Designing a nanobody against a DUF86 domain-containing protein

The target is a DUF86 domain-containing protein from Sphingomonadaceae: MSSSREQHRLLDIVENCDAIAIYIDGLDYARFAADRKTIDASERCLQRITEAVIKIGKDRMGAIAPSIPADAIRGLGNMLRHHYDALDLRIIFATMTDILPVLRAACVAALKDLP

The starting nanobody, numbered sequentially along its chain: QVQLVESGGALVQPGGSLRLSCAASGFTSRFPLTRWYRQAPGKEREWVAAIVKYEGEQTYEDSVKGRFTISRDDARNTVYLQMNSLKPEDTAVYYCAALGVLELLTANLDEPLMHWGQGTQVTVSS

A model of the two together, with the target as the first chain:
Amino acid sequence: MSSSREQHRLLDIVENCDAIAIYIDGLDYARFAADRKTIDASERCLQRITEAVIKIGKDRMGAIAPSIPADAIRGLGNMLRHHYDALDLRIIFATMTDILPVLRAACVAALKDLP
Amino acid sequence: QVQLVESGGALVQPGGSLRLSCAASGFTSRFPLTRWYRQAPGKEREWVAAIVKYEGEQTYEDSVKGRFTISRDDARNTVYLQMNSLKPEDTAVYYCAALGVLELLTANLDEPLMHWGQGTQVTVSS
Repeated sequence: MSSSREQHRLLDIVENCDAIAIYIDGLDYARFAADRKTIDASERCLQRITEAVIKIGKDRMGAIAPSIPADAIRGLGNMLRHHYDALDLRIIFATMTDILPVLRAACVAALKDLP
Repeated sequence: QVQLVESGGALVQPGGSLRLSCAASGFTSRFPLTRWYRQAPGKEREWVAAIVKYEGEQTYEDSVKGRFTISRDDARNTVYLQMNSLKPEDTAVYYCAALGVLELLTANLDEPLMHWGQGTQVTVSS
């Protein structure tokens, strides 16, 4: 992938992490789970994040964010497409609160290293 | 480093009861889910019961519903599995896992991010 295309993918990840942070600001799980509009908006952002990570590729993402295994992002993508129950929604919320801040910081750092 | 130690496994007659314990030590990170798994000889490890940290919501595999109860004691950092009406097909090594988000995201993949201890042996035999 060219550095220009990688830059666009990294910016997509950061932008969608920031949108999710706004959407869920101040929400606990119970309030998030009761808000269908916020759920739908957050899941759309997560789909864009997973697509961008996949397009950057496993080896490059392993260098950018070594603490986030590629299989975890693939599992998130599968969960968003194929299964949706109460347990899945808890996992999605925890991904947004616990994983996305780490991914965002790694992508910001990688953007600073591009020419 | 987190260590999970399973205990309470024993030999018991059919219809008997056991209580398994899963004690965590050195744990400082947050995890939303604790699960019990079991592995019978020659079979793949299977999920048995789970408890969600926040609301204490419990879920069970169909073959153990009504017989097994999962619970947690946050003060002791311990999760329990109460097993009643035990049957020979419950014979297995039982494992607990404290699942963070990364482990949960991979749980349904071919190669999940799971680390297993030695477990505790439950044998149900006449």

All structures and outcomes below are a structural model's predictions, plausible but untested by experiment.

Trial 1. L105I+E111K, both in the binder's CDR3 loop, is expected to reduce affinity. Neither this variant nor the starting design can be placed reliably on the target, so the comparison is tentative and no contacts explain it.

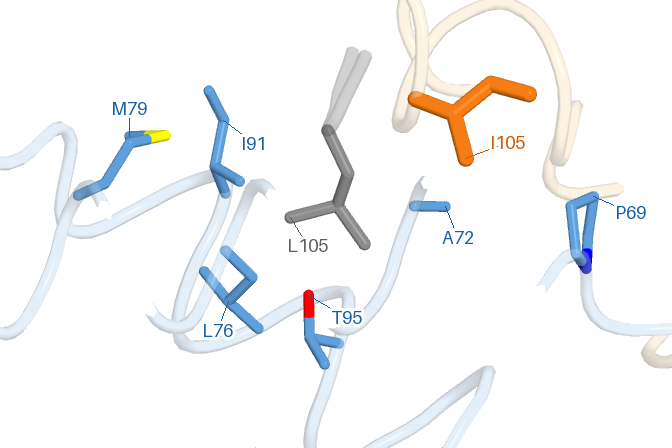
L105I near target A72, L76 and I91, with the old side chain gray, the new one orange and target residues blue. Here and below, any dashes link polar atoms that lie close in one sampled model; the text follows the consensus of the predictions, so the two can differ.

Trial 2. E57S+T106I+L109K+D110T is also expected to reduce affinity. These substitutions remove two negative charges and add a positive one, but the binding geometry remains too uncertain to say whether that matters. The starting design stays.

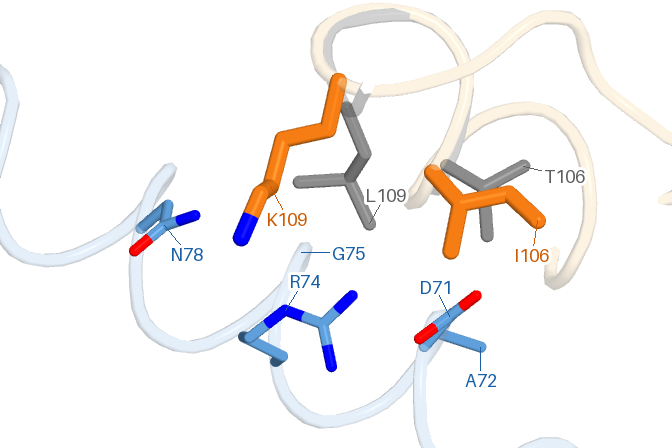
T106I and L109K, with target D71, A72, R74, G75 and N78.

Trial 3. With E55D+L113A, expected affinity falls. One side chain shortens in CDR2 and another in CDR3, again without a trustworthy complex to interpret, and neither change is kept.

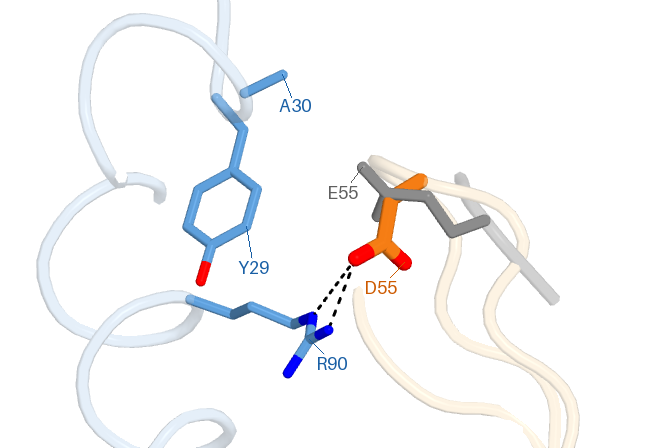
E55D, with target Y29, A30 and R90.

Trial 4. R30P+P32L, in CDR1, is expected to enhance affinity greatly. The binder now has a credible position on the target: P30 rests against target D98, and L32 against target R90, I91 and A94. Proline restricts the backbone, so moving it may reshape the loop to fit this helix, while leucine adds nonpolar surface. The effects cannot be separated, and the pair becomes part of the best design so far.

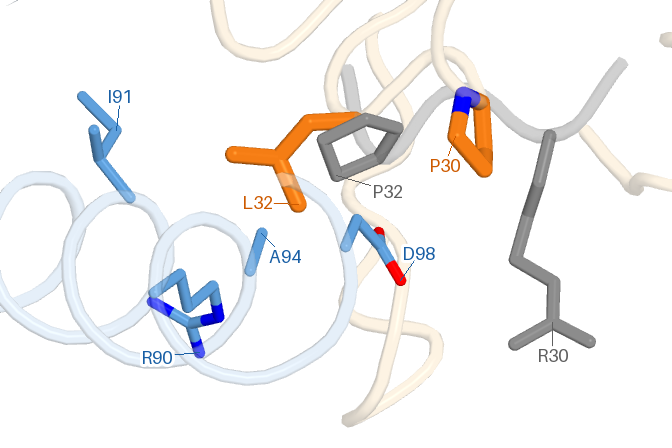
R30P and P32L beside target R90, I91, A94 and D98.

Trial 5. L104W+L105I is expected to reduce affinity sharply. Beforehand, both binder leucines touch target I91, and L105 also reaches target A72 and L76. Afterward, the binder has no dependable placement. This hydrophobic patch may not accommodate tryptophan's bulk, isoleucine's branching near the backbone, or both. The leucines stay.

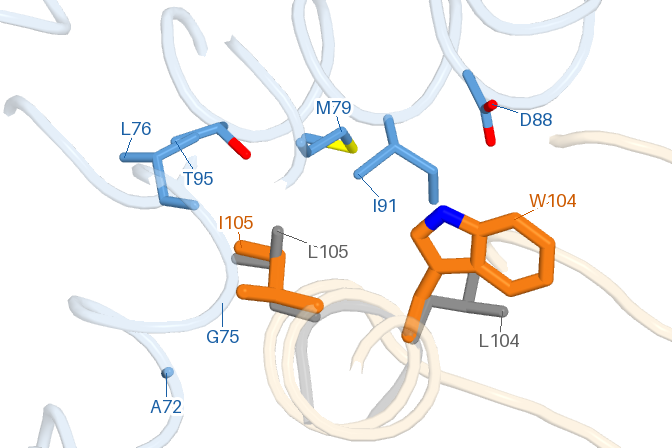
L104W and L105I, with target A72, L76, M79 and I91.

Trial 6. S29F+Y54F+T106I+L109Y is expected to enhance affinity. Where binder S29 only grazes target I99, F29 lies against D98, I99 and V102, plausibly burying more nonpolar surface. Binder F54 keeps the contacts with target Y29, F93 and A94, and adds packing and a backbone hydrogen bond to R90. Binder I106 adds target P69 to the D71 and A72 contacts, while Y109 gives up leucine's contact with target D71 for glancing ones elsewhere. No substitution can take sole credit, and all four carry forward.

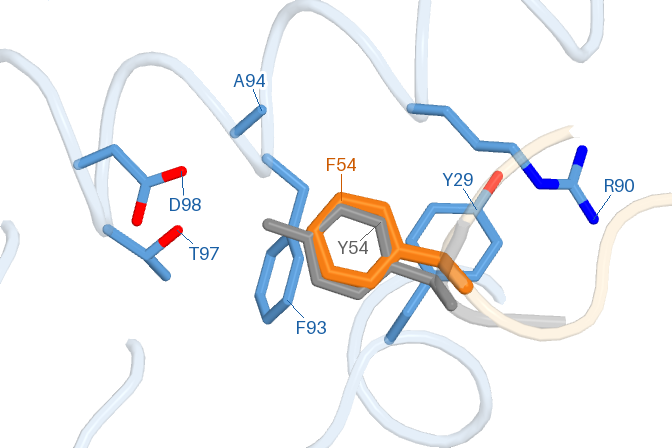
Y54F among target Y29, R90, F93 and A94.

Trial 7. From P30Y+L105N+N108Y+Y109E, a large loss of affinity is expected. The complex becomes uncertain again, and the set is dropped. Possible causes include putting polar asparagine where binder L105 meets target A72, L76 and I91, and removing the proline beside target D98. Binder N108, which hydrogen-bonds to target N78, is also replaced.

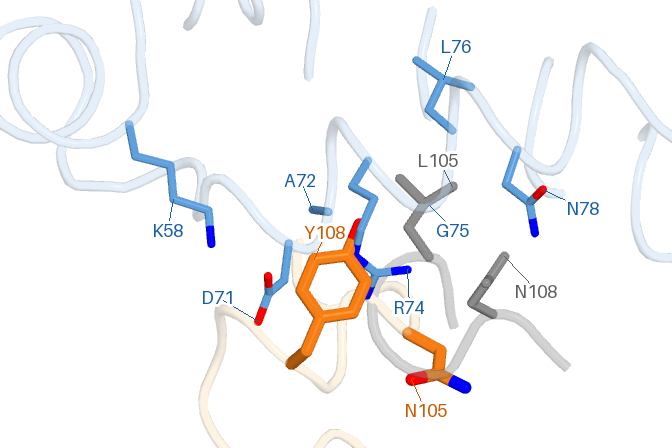
L105N and N108Y overlaid on the earlier design's pose, near target A72, G75, L76 and N78.

Trial 8. F29Y+I106L is expected to reduce affinity. The binder's new tyrosine keeps phenylalanine's contacts and hydrogen-bonds to target S67, but L106 loses target P69, and binder N108 no longer packs against target N78. A hydroxyl must give up water to bond at an interface, so its benefit may be too small to offset the lost packing. F29 and I106 remain.

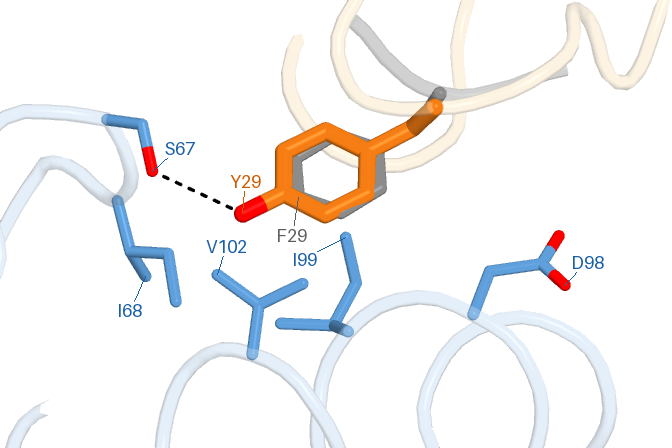
F29Y, with target S67, I68, D98, I99 and V102.

Trial 9. F29L+L32I+K53W+L104S brings a steep drop in expected affinity. Binder L29 loses target I99 and V102, I32 loses target R90, and W53 has no lasting contact. The backbone hydrogen bonds from binder positions 53 and 54 to R90 disappear, although binder E57 gains a salt bridge to it. Binder S104 still meets target I91, but offers little nonpolar surface. Poorer hydrophobic coverage is a plausible cause, and the variant is set aside.

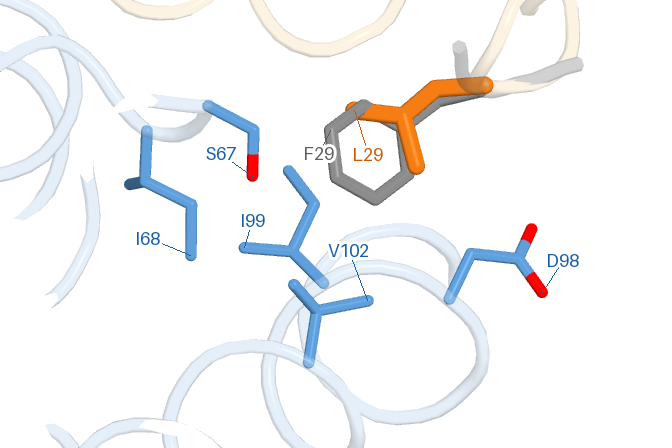
F29L beside target S67, I68, D98, I99 and V102.

Trial 10. F29V+G56A is expected to reduce affinity. The smaller valine keeps target D98 and I99 but misses V102, and alanine loses glycine's faint touch on target R90. Binder E55 forms a salt bridge with R90, yet both backbone hydrogen bonds to that arginine go, as does binder L32's contact with target I91. Either substitution could be responsible, and neither is retained.

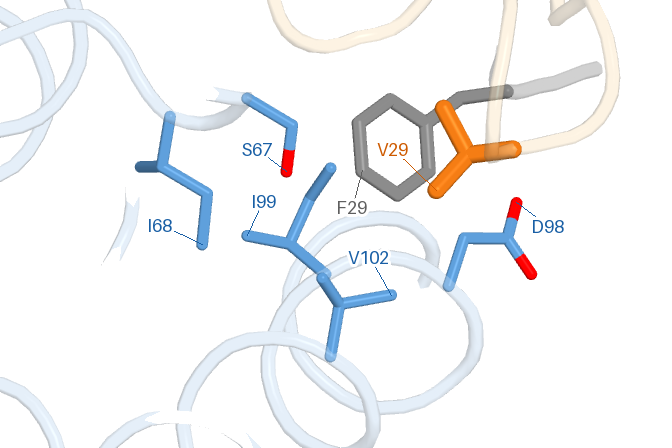
F29V, shown with target D98, I99 and V102.

Trial 11. With F54L+G56D, affinity is expected to decline. Binder L54 holds on to target R90 and F93 but loses Y29 and A94, suggesting that an aromatic ring spans this patch better. Binder D56 finds no stable partner, and an E55 salt bridge again replaces the backbone hydrogen bonds to target R90. The best design so far is unchanged.

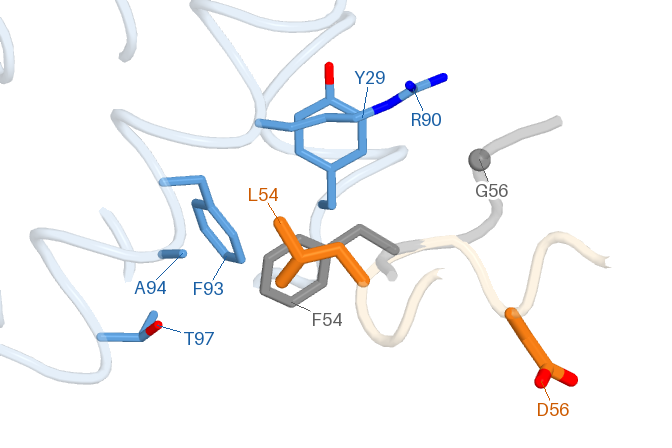
F54L and G56D, with target Y29, R90, F93 and A94.

Trial 12. L32T+G56P+L104F+N108R is expected to reduce affinity substantially. Binder F104 adds target L87 to its I91 contact, but T32 loses target R90, and R108 trades packing and a hydrogen bond around target G75 and N78 for marginal contacts. Binder P56 only brushes R90, as glycine does, and both backbone hydrogen bonds to R90 vanish, perhaps because CDR2 shifts. None of these substitutions carries forward.

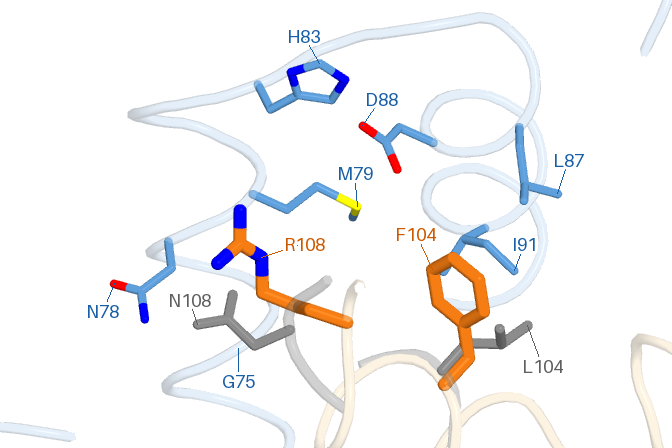
L104F and N108R, with target N78, H83, L87 and I91.

Trial 13. F29W+G56W lowers expected affinity. Binder W29 adds target S67 and I68 to phenylalanine's contacts, while W56 makes no lasting contact. The losses at target R90 and I91 echo trial 10, despite new polar links from binder E55 and Y109 to target R90 and D88, respectively. Both trials replace G56, so CDR2 may need glycine's flexibility, though that is never tested alone. The pair is discarded.

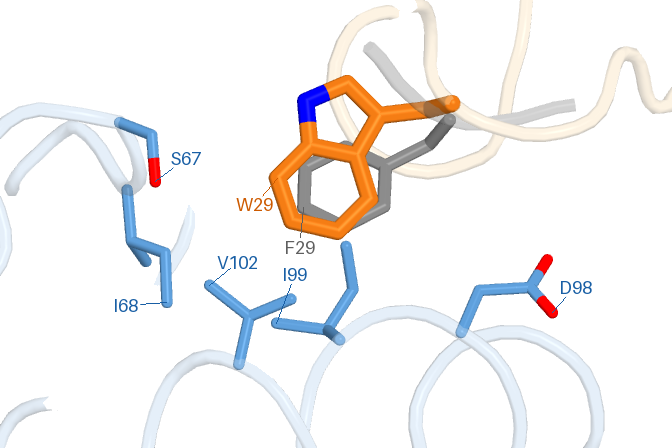
F29W among target S67, I68, D98, I99 and V102.

Trial 14. V52T+N108G is expected to enhance affinity, although neither new residue steadily touches the target. Binder V52's light contacts with target L87 and R90 go, along with N108's packing and hydrogen bond at target N78. Elsewhere, binder F29 gains target I68, V101 gains target T95, and E57 forms a salt bridge with target R90. Both backbone hydrogen bonds to R90 and binder F54's contact with target A94 are lost, so these appear dispensable. The contacts give no clear explanation, though the loops may settle more comfortably. This becomes the best design so far.

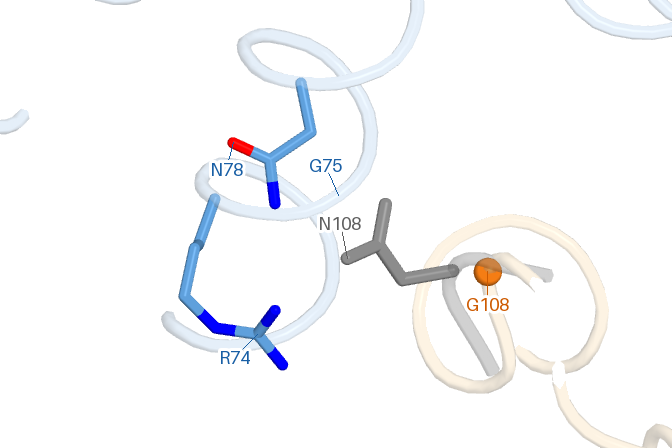
N108G beside target R74, G75 and N78.

Trial 15. F29Q+P30Y+V101N+L104I is expected to reduce affinity severely. Binder Q29 loses all of phenylalanine's packing, and Y30 only skims target D98. Binder N101 hydrogen-bonds to target T95, I104 still meets target I91, and E55 gains a salt bridge to target R90, but these apparently cannot make up for the CDR1 losses. The set is not kept.

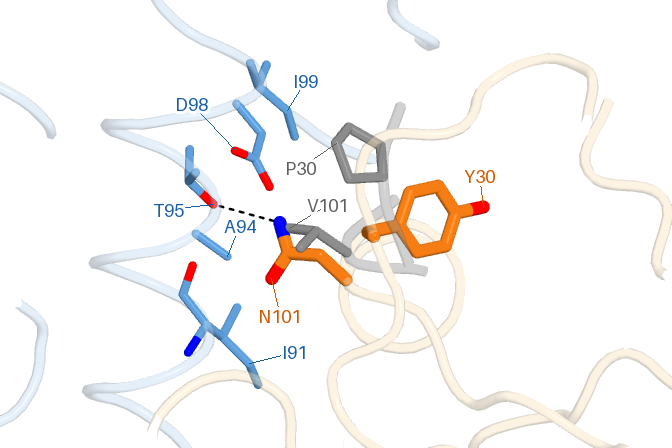
P30Y and V101N, with target A94, T95, D98 and I99.

The best design overall comes from trial 14 and carries S29F+R30P+P32L+V52T+Y54F+T106I+N108G+L109Y. Its expected affinity is far above that of the start, and its interface is modelled with moderate confidence.

Final sequence: QVQLVESGGALVQPGGSLRLSCAASGFTFPFLLTRWYRQAPGKEREWVAAITKFEGEQTYEDSVKGRFTISRDDARNTVYLQMNSLKPEDTAVYYCAALGVLELLIAGYDEPLMHWGQGTQVTVSS

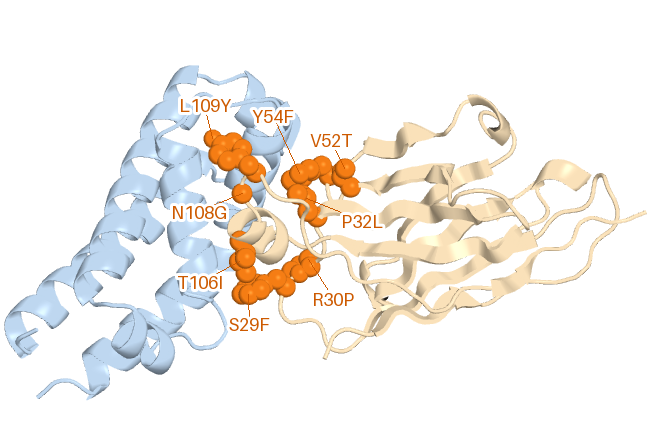
The final complex, with the target pale blue, the binder pale orange and side chains that differ from the start as orange spheres.

For this target, the predictions favor a mostly hydrophobic binding surface. In CDR1, that means phenylalanine at 29, covering target S67, I68, D98, I99 and V102, and proline at 30, introduced together with leucine at 32. In CDR2, an aromatic ring at 54 meets target Y29, R90 and F93, while binder K53 and E57 supply opposite charges for target D98 and R90. CDR3 contributes aliphatic side chains: V101, L102, L104, L105 and I106 together cover a target surface that includes P69, A72, L76, I91, T95 and I99.

The predictions also lean toward glycine at binder positions 56 and 108. They disfavor smaller or polar replacements for F29, loss of the ring at 54, and bulky or polar replacements for L104 and L105, though each preference is inferred from substitutions made in groups. An extra hydrogen bond or salt bridge is no guarantee of higher expected affinity, especially when nonpolar packing is lost along the way.